The target is DNA primase from Azospirillum thermophilum.

Target sequence: MPSPRPVSFDRVNAAALAALPAILARLFPAGKREGAEFVIGNLNGDPGRSLRVSYRKGCWRDFSADIGGADPVSLVAAKERVSQIEAARLLGRMLGVDHG

Starting antibody Fv, with each chain numbered sequentially: VH: EVQLQESGPSLVKPSQTLSLTCSVTGDSNPKRAWSWIRKFPGNKLEYMGYIIKGDRTFYHPSLKSRISITRDTSKNQYYLQLNSVTTEDTATYYCASGPGSVWGAGTTVTVSS VL: DIVLTQSPATLSVTPGDSVSLSCRASQSLSNFLHWYQQKSHESPRLLIKYATESVSGIPSRFSGSGSGTDFTLSINSVETEDFGMYFCQQTKAFPYTFGGGTKLEIK

Predicted starting complex, target first:
Amino acid sequence: MPSPRPVSFDRVNAAALAALPAILARLFPAGKREGAEFVIGNLNGDPGRSLRVSYRKGCWRDFSADIGGADPVSLVAAKERVSQIEAARLLGRMLGVDHG
Amino acid sequence: EVQLQESGPSLVKPSQTLSLTCSVTGDSNPKRAWSWIRKFPGNKLEYMGYIIKGDRTFYHPSLKSRISITRDTSKNQYYLQLNSVTTEDTATYYCASGPGSVWGAGTTVTVSS
Amino acid sequence: DIVLTQSPATLSVTPGDSVSLSCRASQSLSNFLHWYQQKSHESPRLLIKYATESVSGIPSRFSGSGSGTDFTLSINSVETEDFGMYFCQQTKAFPYTFGGGTKLEIK
């Protein structure tokens, strides 16, 4: 009967944004920082520069594939191929953020 | 630049599988995401899913149990398979690059007995 | 799913008029909002990307504005070739979704 506590996407995204360099290094070991952006080849984690993530905003875009998203939750959802809710829960566990 | 053309049957019976081919000419960059989008009667658009490098696919959750998007990069062709169709799948089907940067001409598929 | 609400559903104008089409999102999109045109018997074409960015080959009379939840497509001095359907699309998060469309028609 009891449902899980609702996920606060805004809170998880804010926490993820504050720790974004560490999150990206963990998700994409072959990636590198280039100024204000993190770069990696694609969502598979291949080396390259086509997928870019803004450290300040947390938005991301793969310029070769022409896909993207507006926040860290959307990046994790795409990387892990899970729903937005499950991606937020994964980020929450990684960061130690209370979902509820 | 890039051109896309859909092909396949215009009439499919309920419970059958709808199979469509997207042929890509011009700049057919294999790193590009290639997608299927459909337009229902009444002008409702639905982004069905896409495929990227490594045959990694992303499907609209409402279609996940019935949809398959595959490709043959040597032929520059991308394929849609939609299983167990009903009359509610009647639509014009488009292939597109990325989220919709370039669209194919579209092919109208009617699902009817 | 993110819902996009377009208004008005139909907009009747005379060539030469300037018009604005509205797209409102159920949650903030930042600038991950795109505009498409679809004329009768044609496939959609991309007009504006990322809320405000021009697309090569699209007449400059088309422009986009807005961010967050409220977005506008403006057509300065409508031409007869502009009549048709206009759709907004969000790419903030998958599944990507479209608005219901605005029909631009001759008065």

All structures and effects described here are computational predictions, evaluated at the binding interface, and none is a measurement.

The first design carries heavy-chain K53D in CDR-H2, where the original lysine forms a hydrogen bond through its backbone to Asn44 in a target loop. It scores below the starting antibody, which remains the incumbent. The aspartate only grazes target Asn42 and Asn44, and the hydrogen bond is gone. Since that bond involved the backbone, the substitution may act by shifting the loop in this sequence context.

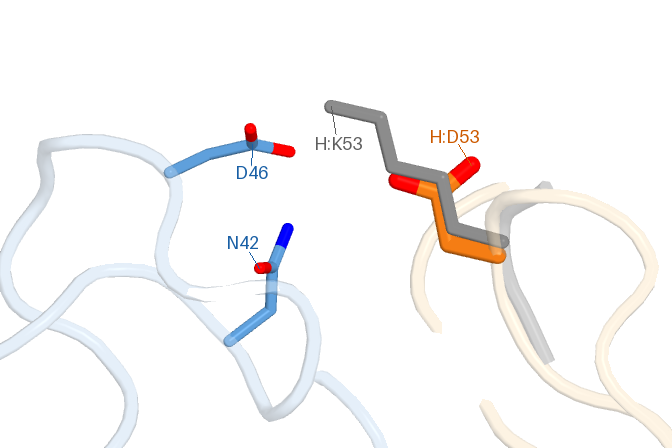
Heavy-chain K53D near target Asn42 and Asp46, with the old side chain in gray, the new one in orange and target residues in blue. Here and below, any dashes link polar atoms that lie close in one sampled model; a bond that most other predictions lack is treated as absent in the text.

Heavy-chain G98D places an acidic side chain in CDR-H3, at a glycine that lightly touches target Ala65 and Asp66. Predicted affinity decreases sharply, and the calculation finds no reliable binding pose. The site may have no room for a side chain, and a carboxylate beside Asp66 could add repulsion.

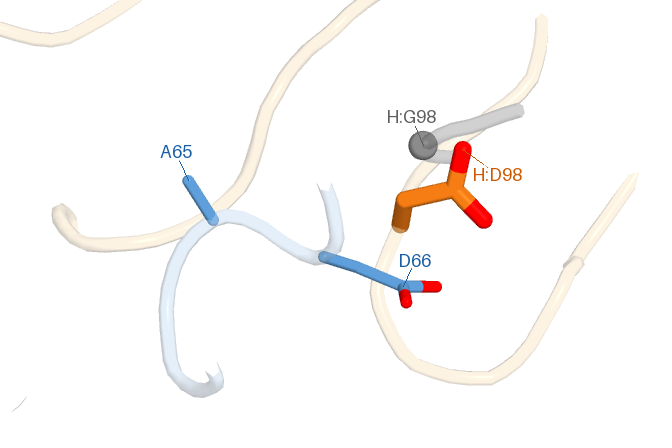
Heavy-chain G98D, superposed on the incumbent's pose, with target Ala65 and Asp66.

The next design combines heavy-chain I52T and T57W in CDR-H2. Ile52 brushes target Leu43 and Ile67, while the backbone of Thr57 hydrogen-bonds to target Arg81. The pair is favored by the calculation and becomes the incumbent. Thr52 makes only slight contact with target Ala65, whereas Trp57 packs against Arg81, which heavy-chain Arg56 ceases to do. An indole ring is a good partner for the flat, charged end of an arginine, although this design alone cannot apportion the credit.

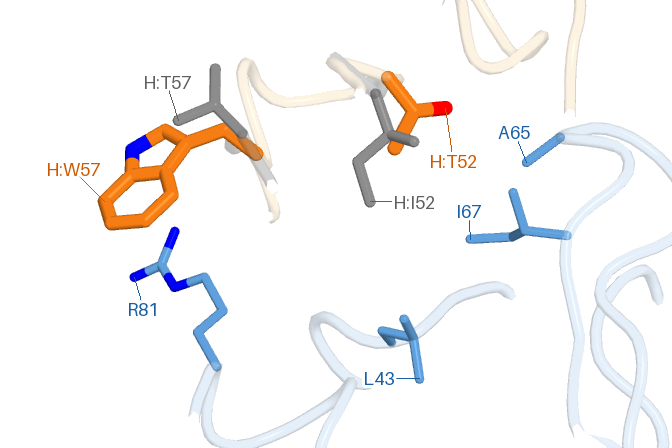
Heavy-chain T57W and I52T with target Leu43, Ala65, Ile67 and Arg81.

Heavy-chain A33E is then paired with light-chain Y96F. Ala33, in CDR-H1, rests against target Ala65 and shares a backbone hydrogen bond with it; Tyr96, in CDR-L3, hydrogen-bonds to the backbone of target Gly68. This design scores far below the incumbent and cannot be placed on the target with confidence. Glutamate may crowd a close backbone contact, and phenylalanine lacks the bonding hydroxyl, so either could be responsible.

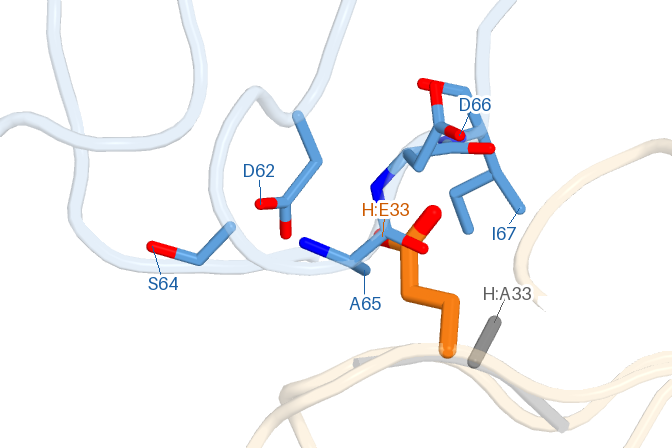
Heavy-chain A33E, overlaid on the incumbent's pose, with target Asp62, Ser64, Ala65, Asp66 and Ile67.

Heavy-chain G98A adds just a methyl group to the glycine beside target Ala65 and Asp66. The calculation strongly disfavors it. The alanine lightly touches these residues and Ile67, but heavy-chain Ser101 loses its hydrogen bond to Asp66. Charge therefore cannot be the whole problem at position 98, and CDR-H3 probably needs the small size or backbone freedom of glycine.

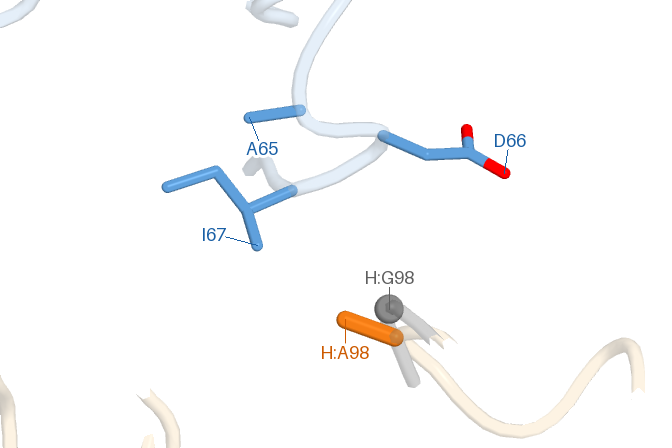
Heavy-chain G98A with target Ala65, Asp66 and Ile67.

Another design joins heavy-chain R32F to light-chain F32Y. The CDR-H1 arginine has only marginal contact with target Ser64 and Ala65, while the CDR-L1 phenylalanine lies against target Cys59, Gly69 and Ala70. Predicted affinity decreases steeply, and no dependable pose emerges. The added hydroxyl may suit this largely nonpolar patch poorly, but a disturbance of CDR-H1 is also possible.

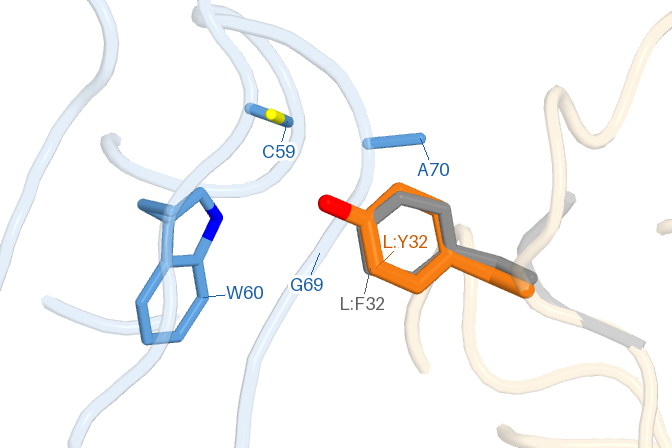
Light-chain F32Y, superposed on the incumbent's pose, with target Cys59, Trp60, Gly69 and Ala70.

Heavy-chain R56V shortens a well-connected CDR-H2 residue. The arginine packs against target Leu43 and Asn44, hydrogen-bonds to Asn44 and to the backbone of Ala78 and Lys79, and lies near the like charge of Arg81. The design scores above the incumbent and replaces it. Valine sits against target Asn42, Leu43 and Asn44, and heavy-chain Asn29 gains a hydrogen bond to the backbone of target Ser64. Compact nonpolar packing and relief of repulsion appear to outweigh the arginine's hydrogen bonds.

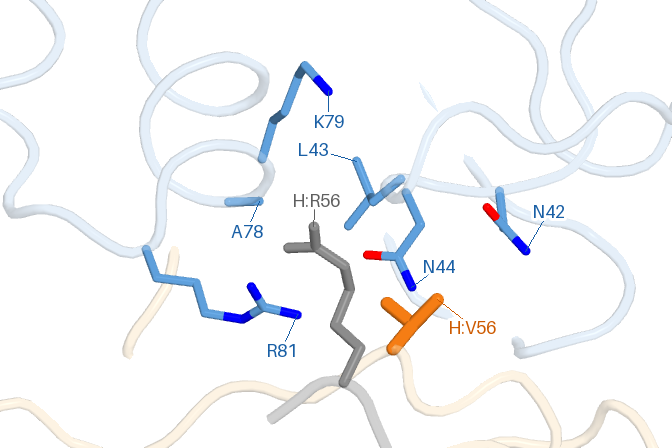
Heavy-chain R56V with target Asn42, Leu43, Asn44, Ala78, Lys79 and Arg81.

Heavy-chain G54K and light-chain F32I are made together, replacing a CDR-H2 glycine that skims target Asn44 and the phenylalanine that covers target Cys59, Gly69 and Ala70. The result scores well below the incumbent, with no trustworthy pose. A branched isoleucine may cover this patch less well than a flat ring, or lysine may strain the CDR-H2 turn; the two effects cannot be separated.

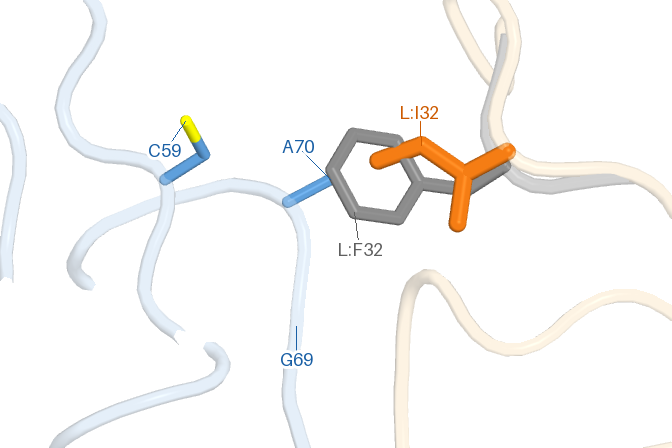
Light-chain F32I, overlaid on the incumbent's pose, with target Cys59, Gly69 and Ala70.

With heavy-chain G98V, a branched side chain replaces the glycine next to target Ala65 and Asp66. The decrease in predicted affinity is large. Valine scarcely reaches Asp66, heavy-chain Pro99 and Ser101 both lose their contacts with that residue, and light-chain Phe32 leaves target Cys59. As with alanine, the added bulk seems to displace neighboring residues.

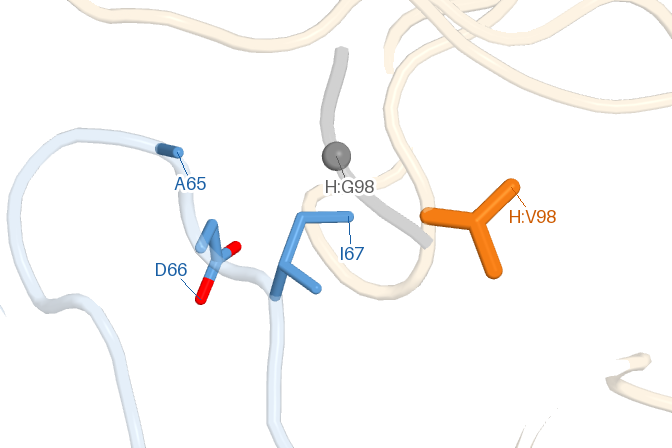
Heavy-chain G98V with target Ala65, Asp66 and Ile67.

Heavy-chain W57T restores the starting threonine in place of the tryptophan, which in the incumbent both packs against target Arg81 and hydrogen-bonds to it through the backbone. The reversion is heavily disfavored by the calculation. Threonine keeps the hydrogen bond but not the packing, and the contacts of heavy-chain Asn29 with target Ser64 and heavy-chain Val56 with target Asn42 also disappear. This design isolates the tryptophan and suggests that its ring matters beyond the backbone bond.

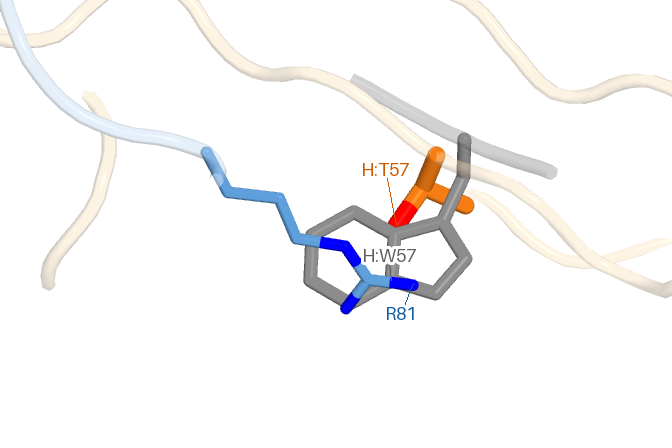
Heavy-chain W57T with target Arg81.

Heavy-chain Y50P replaces the CDR-H2 tyrosine that leans on Ile67 in a target strand. This design scores below the incumbent. Proline makes no persistent target contact, heavy-chain Val56 comes away from target Asn42 and Leu43, and the bond from heavy-chain Asn29 to target Ser64 is lost. Proline probably both uncovers the hydrophobic isoleucine and distorts the start of the loop.

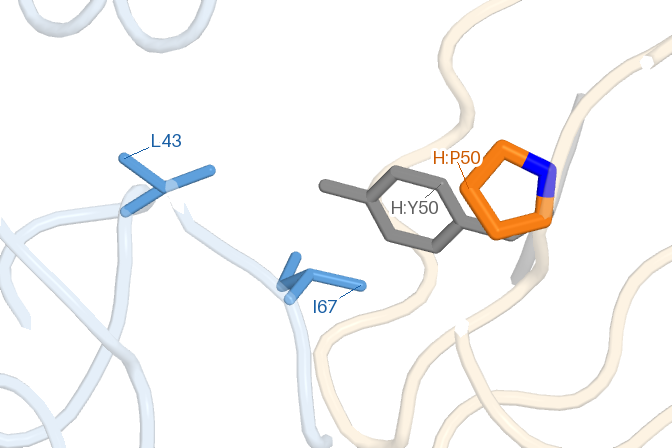
Heavy-chain Y50P with target Leu43 and Ile67.

In light-chain Y96L, an aliphatic residue takes the place of the tyrosine bonded to the backbone of target Gly68. Predicted affinity decreases greatly, and the pose becomes uncertain. Leucine offers neither the reach nor the hydroxyl of tyrosine, which suggests that hydrophobic bulk alone is insufficient here.

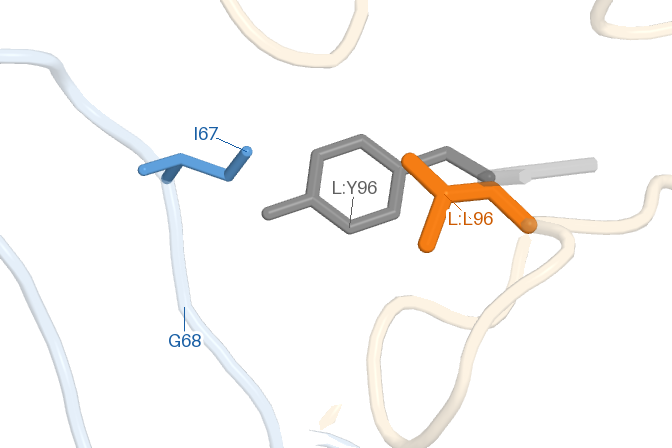
Light-chain Y96L with target Ile67 and Gly68.

Heavy-chain V56N and W57T together alter the valine that packs on target Asn42, Leu43 and Asn44 and the tryptophan that engages target Arg81. The combination scores far below the incumbent. Asn56 hydrogen-bonds to Asn44, but Thr57 hardly meets Arg81. Heavy-chain Asn29 again loses target Ser64, and light-chain Phe94 loses its packing on target Ile67 and Ala78. Because W57T is costly by itself, the effect of asparagine is unclear, except that its bond does not rescue the design.

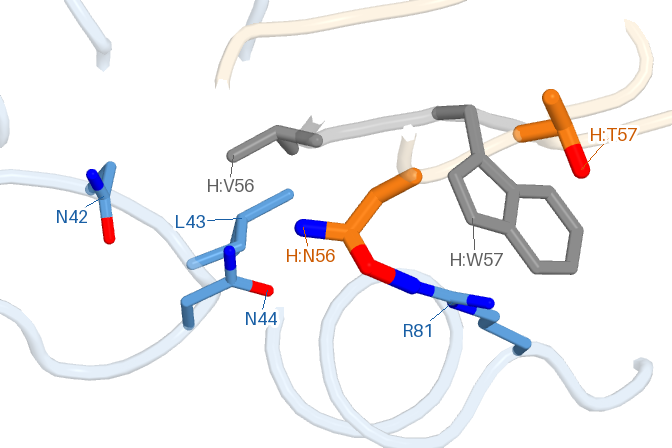
Heavy-chain V56N and W57T with target Asn42, Leu43, Asn44 and Arg81.

Light-chain K92I changes a CDR-L3 lysine that packs against target Ala70, hydrogen-bonds through its backbone to Ala70 and Ser74, and forms a salt bridge with Asp71. The calculation disfavors it by a wide margin and yields no secure pose. Isoleucine cannot pair with the aspartate, and its branching close to the main chain may also disturb the backbone bonds.

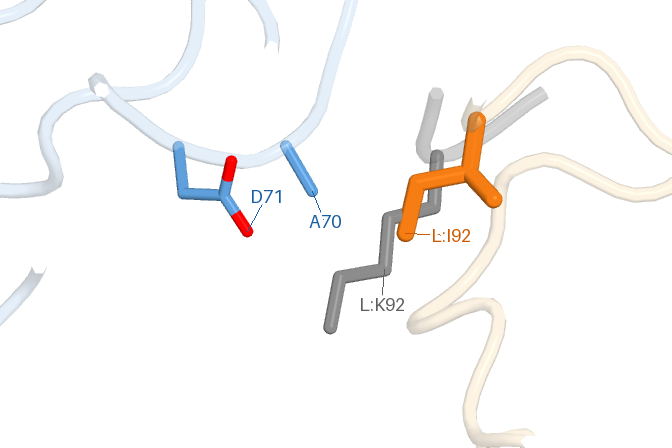
Light-chain K92I with target Ala70 and Asp71.

The following design combines heavy-chain K53D with heavy-chain P99S. In the current incumbent, Lys53 has no stable target contact, and Pro99 in CDR-H3 packs against target Asp66. Predicted affinity increases, and both substitutions are carried forward. Ser99 hydrogen-bonds through its backbone to both the backbone and the side chain of Asp66, plausibly because it has the amide hydrogen that proline lacks. Asp53 packs against and hydrogen-bonds to target Asn42, despite the nearby like charge of Asp62.

Elsewhere, heavy-chain Lys31 gains a backbone bond to target Ala65 and heavy-chain Phe58 extends onto target Ala77 and Val82, while earlier contacts with target Ser64, Asn42 and Ile67, from heavy-chain Asn29 and Val56 and light-chain Phe94 respectively, lapse. K53D alone was disfavored in the starting antibody, so either the serine compensates for it or the remodeled CDR-H2 accommodates it better.

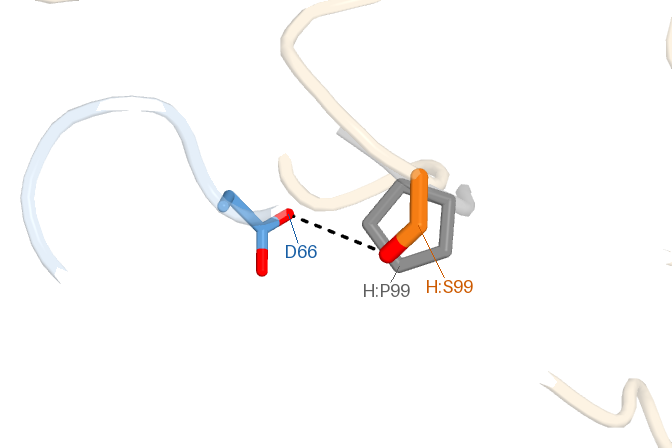
Heavy-chain P99S with target Asp66.

Light-chain Y96Q puts a polar amide in place of the tyrosine that bonds to the backbone of target Gly68. Against the new incumbent it scores much lower. Glutamine holds no lasting contact with the target. Heavy-chain Lys31 trades its bond to target Ala65 for one to Ser50, and heavy-chain Asp53 stops packing on target Asn42, although heavy-chain Ser99 now packs on target Asp66. Polarity alone thus seems inadequate, presumably because the rigid ring positions the hydroxyl.

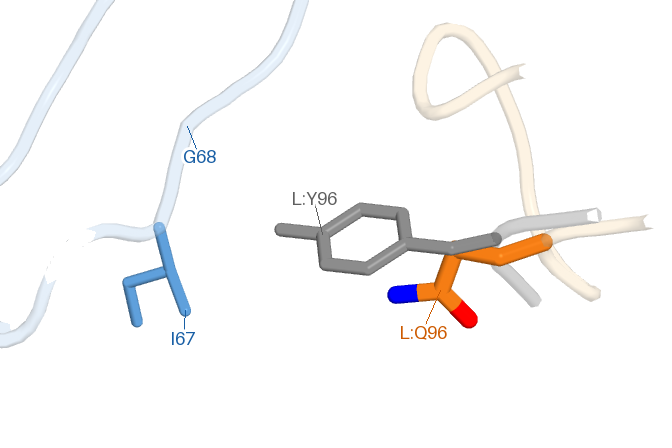
Light-chain Y96Q with target Ile67 and Gly68.

Heavy-chain S99V and light-chain Y96F replace the serine bonded to target Asp66 and the tyrosine bonded to target Gly68. This pair is strongly disfavored by the calculation. Val99 keeps the bond to the Asp66 backbone and packs on target Ile67 but loses the bond to the aspartate side chain, and Phe96 only grazes Gly68. Heavy-chain Lys31 loses its bond to target Ala65, and heavy-chain Phe58 withdraws from target Ala77 and Ala78. The missing tyrosine hydroxyl fits the other results at position 96, though valine may contribute.

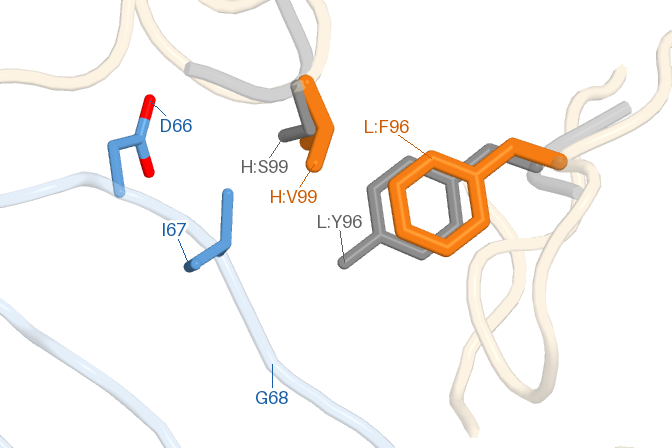
Heavy-chain S99V and light-chain Y96F with target Asp66, Ile67 and Gly68.

Heavy-chain G98P is combined with light-chain K92E. The glycine lightly touches target Ala65, Asp66 and Ile67, and the lysine now retains only its packing and backbone bond with target Ala70. Predicted affinity decreases markedly, and no convincing pose is found. Proline restricts a position that seems to need glycine, and glutamate brings negative charge toward target Asp71, so either may explain the result.

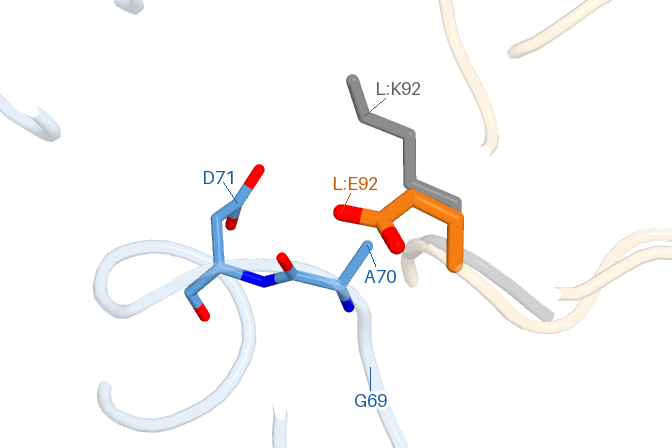
Light-chain K92E, superposed on the incumbent's pose, with target Gly69, Ala70 and Asp71.

The best design overall carries heavy-chain I52T, K53D, R56V, T57W and P99S, with the light chain unchanged. It scores far above the starting antibody, and its interface is predicted with confidence.

Its sequence is: VH: EVQLQESGPSLVKPSQTLSLTCSVTGDSNPKRAWSWIRKFPGNKLEYMGYITDGDVWFYHPSLKSRISITRDTSKNQYYLQLNSVTTEDTATYYCASGSGSVWGAGTTVTVSS VL: DIVLTQSPATLSVTPGDSVSLSCRASQSLSNFLHWYQQKSHESPRLLIKYATESVSGIPSRFSGSGSGTDFTLSINSVETEDFGMYFCQQTKAFPYTFGGGTKLEIK

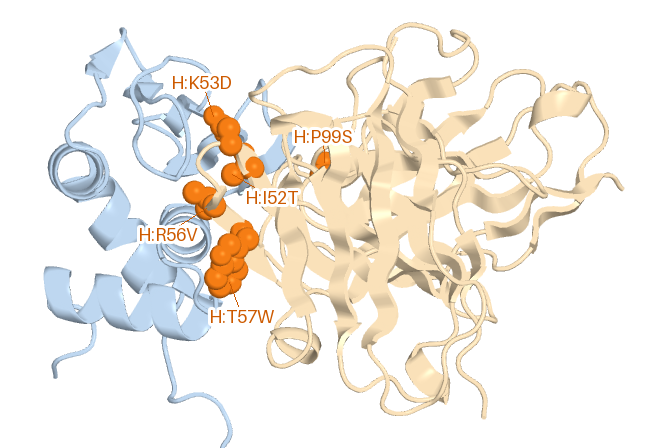
The final complex, with the target in pale blue, the binder in pale orange and the side chains that differ from the start as orange spheres.

Against this target, the predictions favor a binder that hydrogen-bonds along the stretch from Ala65 to Ala70, largely through its backbone. Heavy-chain Lys31 and Ala33 meet target Ala65, heavy-chain Ser99 and Ser101 meet Asp66, light-chain Tyr96 reaches Gly68, and light-chain Lys92 holds Ala70. This arrangement appears to need glycine at heavy-chain 98 and both ring and hydroxyl at light-chain 96, and it may benefit from a free backbone amide at heavy-chain 99.

Around that stretch, the predictions favor aromatic packing: heavy-chain Trp57 on target Arg81, heavy-chain Tyr50 on Ile67 and, less directly tested, heavy-chain Phe58 on the helical Ala77 and Ala78 and light-chain Phe32 on the Cys59 patch. Beside target Leu43 and Asn44, a compact nonpolar residue at heavy-chain 56 is preferred to arginine, whose charge approaches Arg81. The changes to avoid, by these predictions, are adding a side chain at heavy-chain 98, introducing proline at heavy-chain 50, shrinking heavy-chain Trp57 to threonine, and replacing light-chain Lys92 or Tyr96.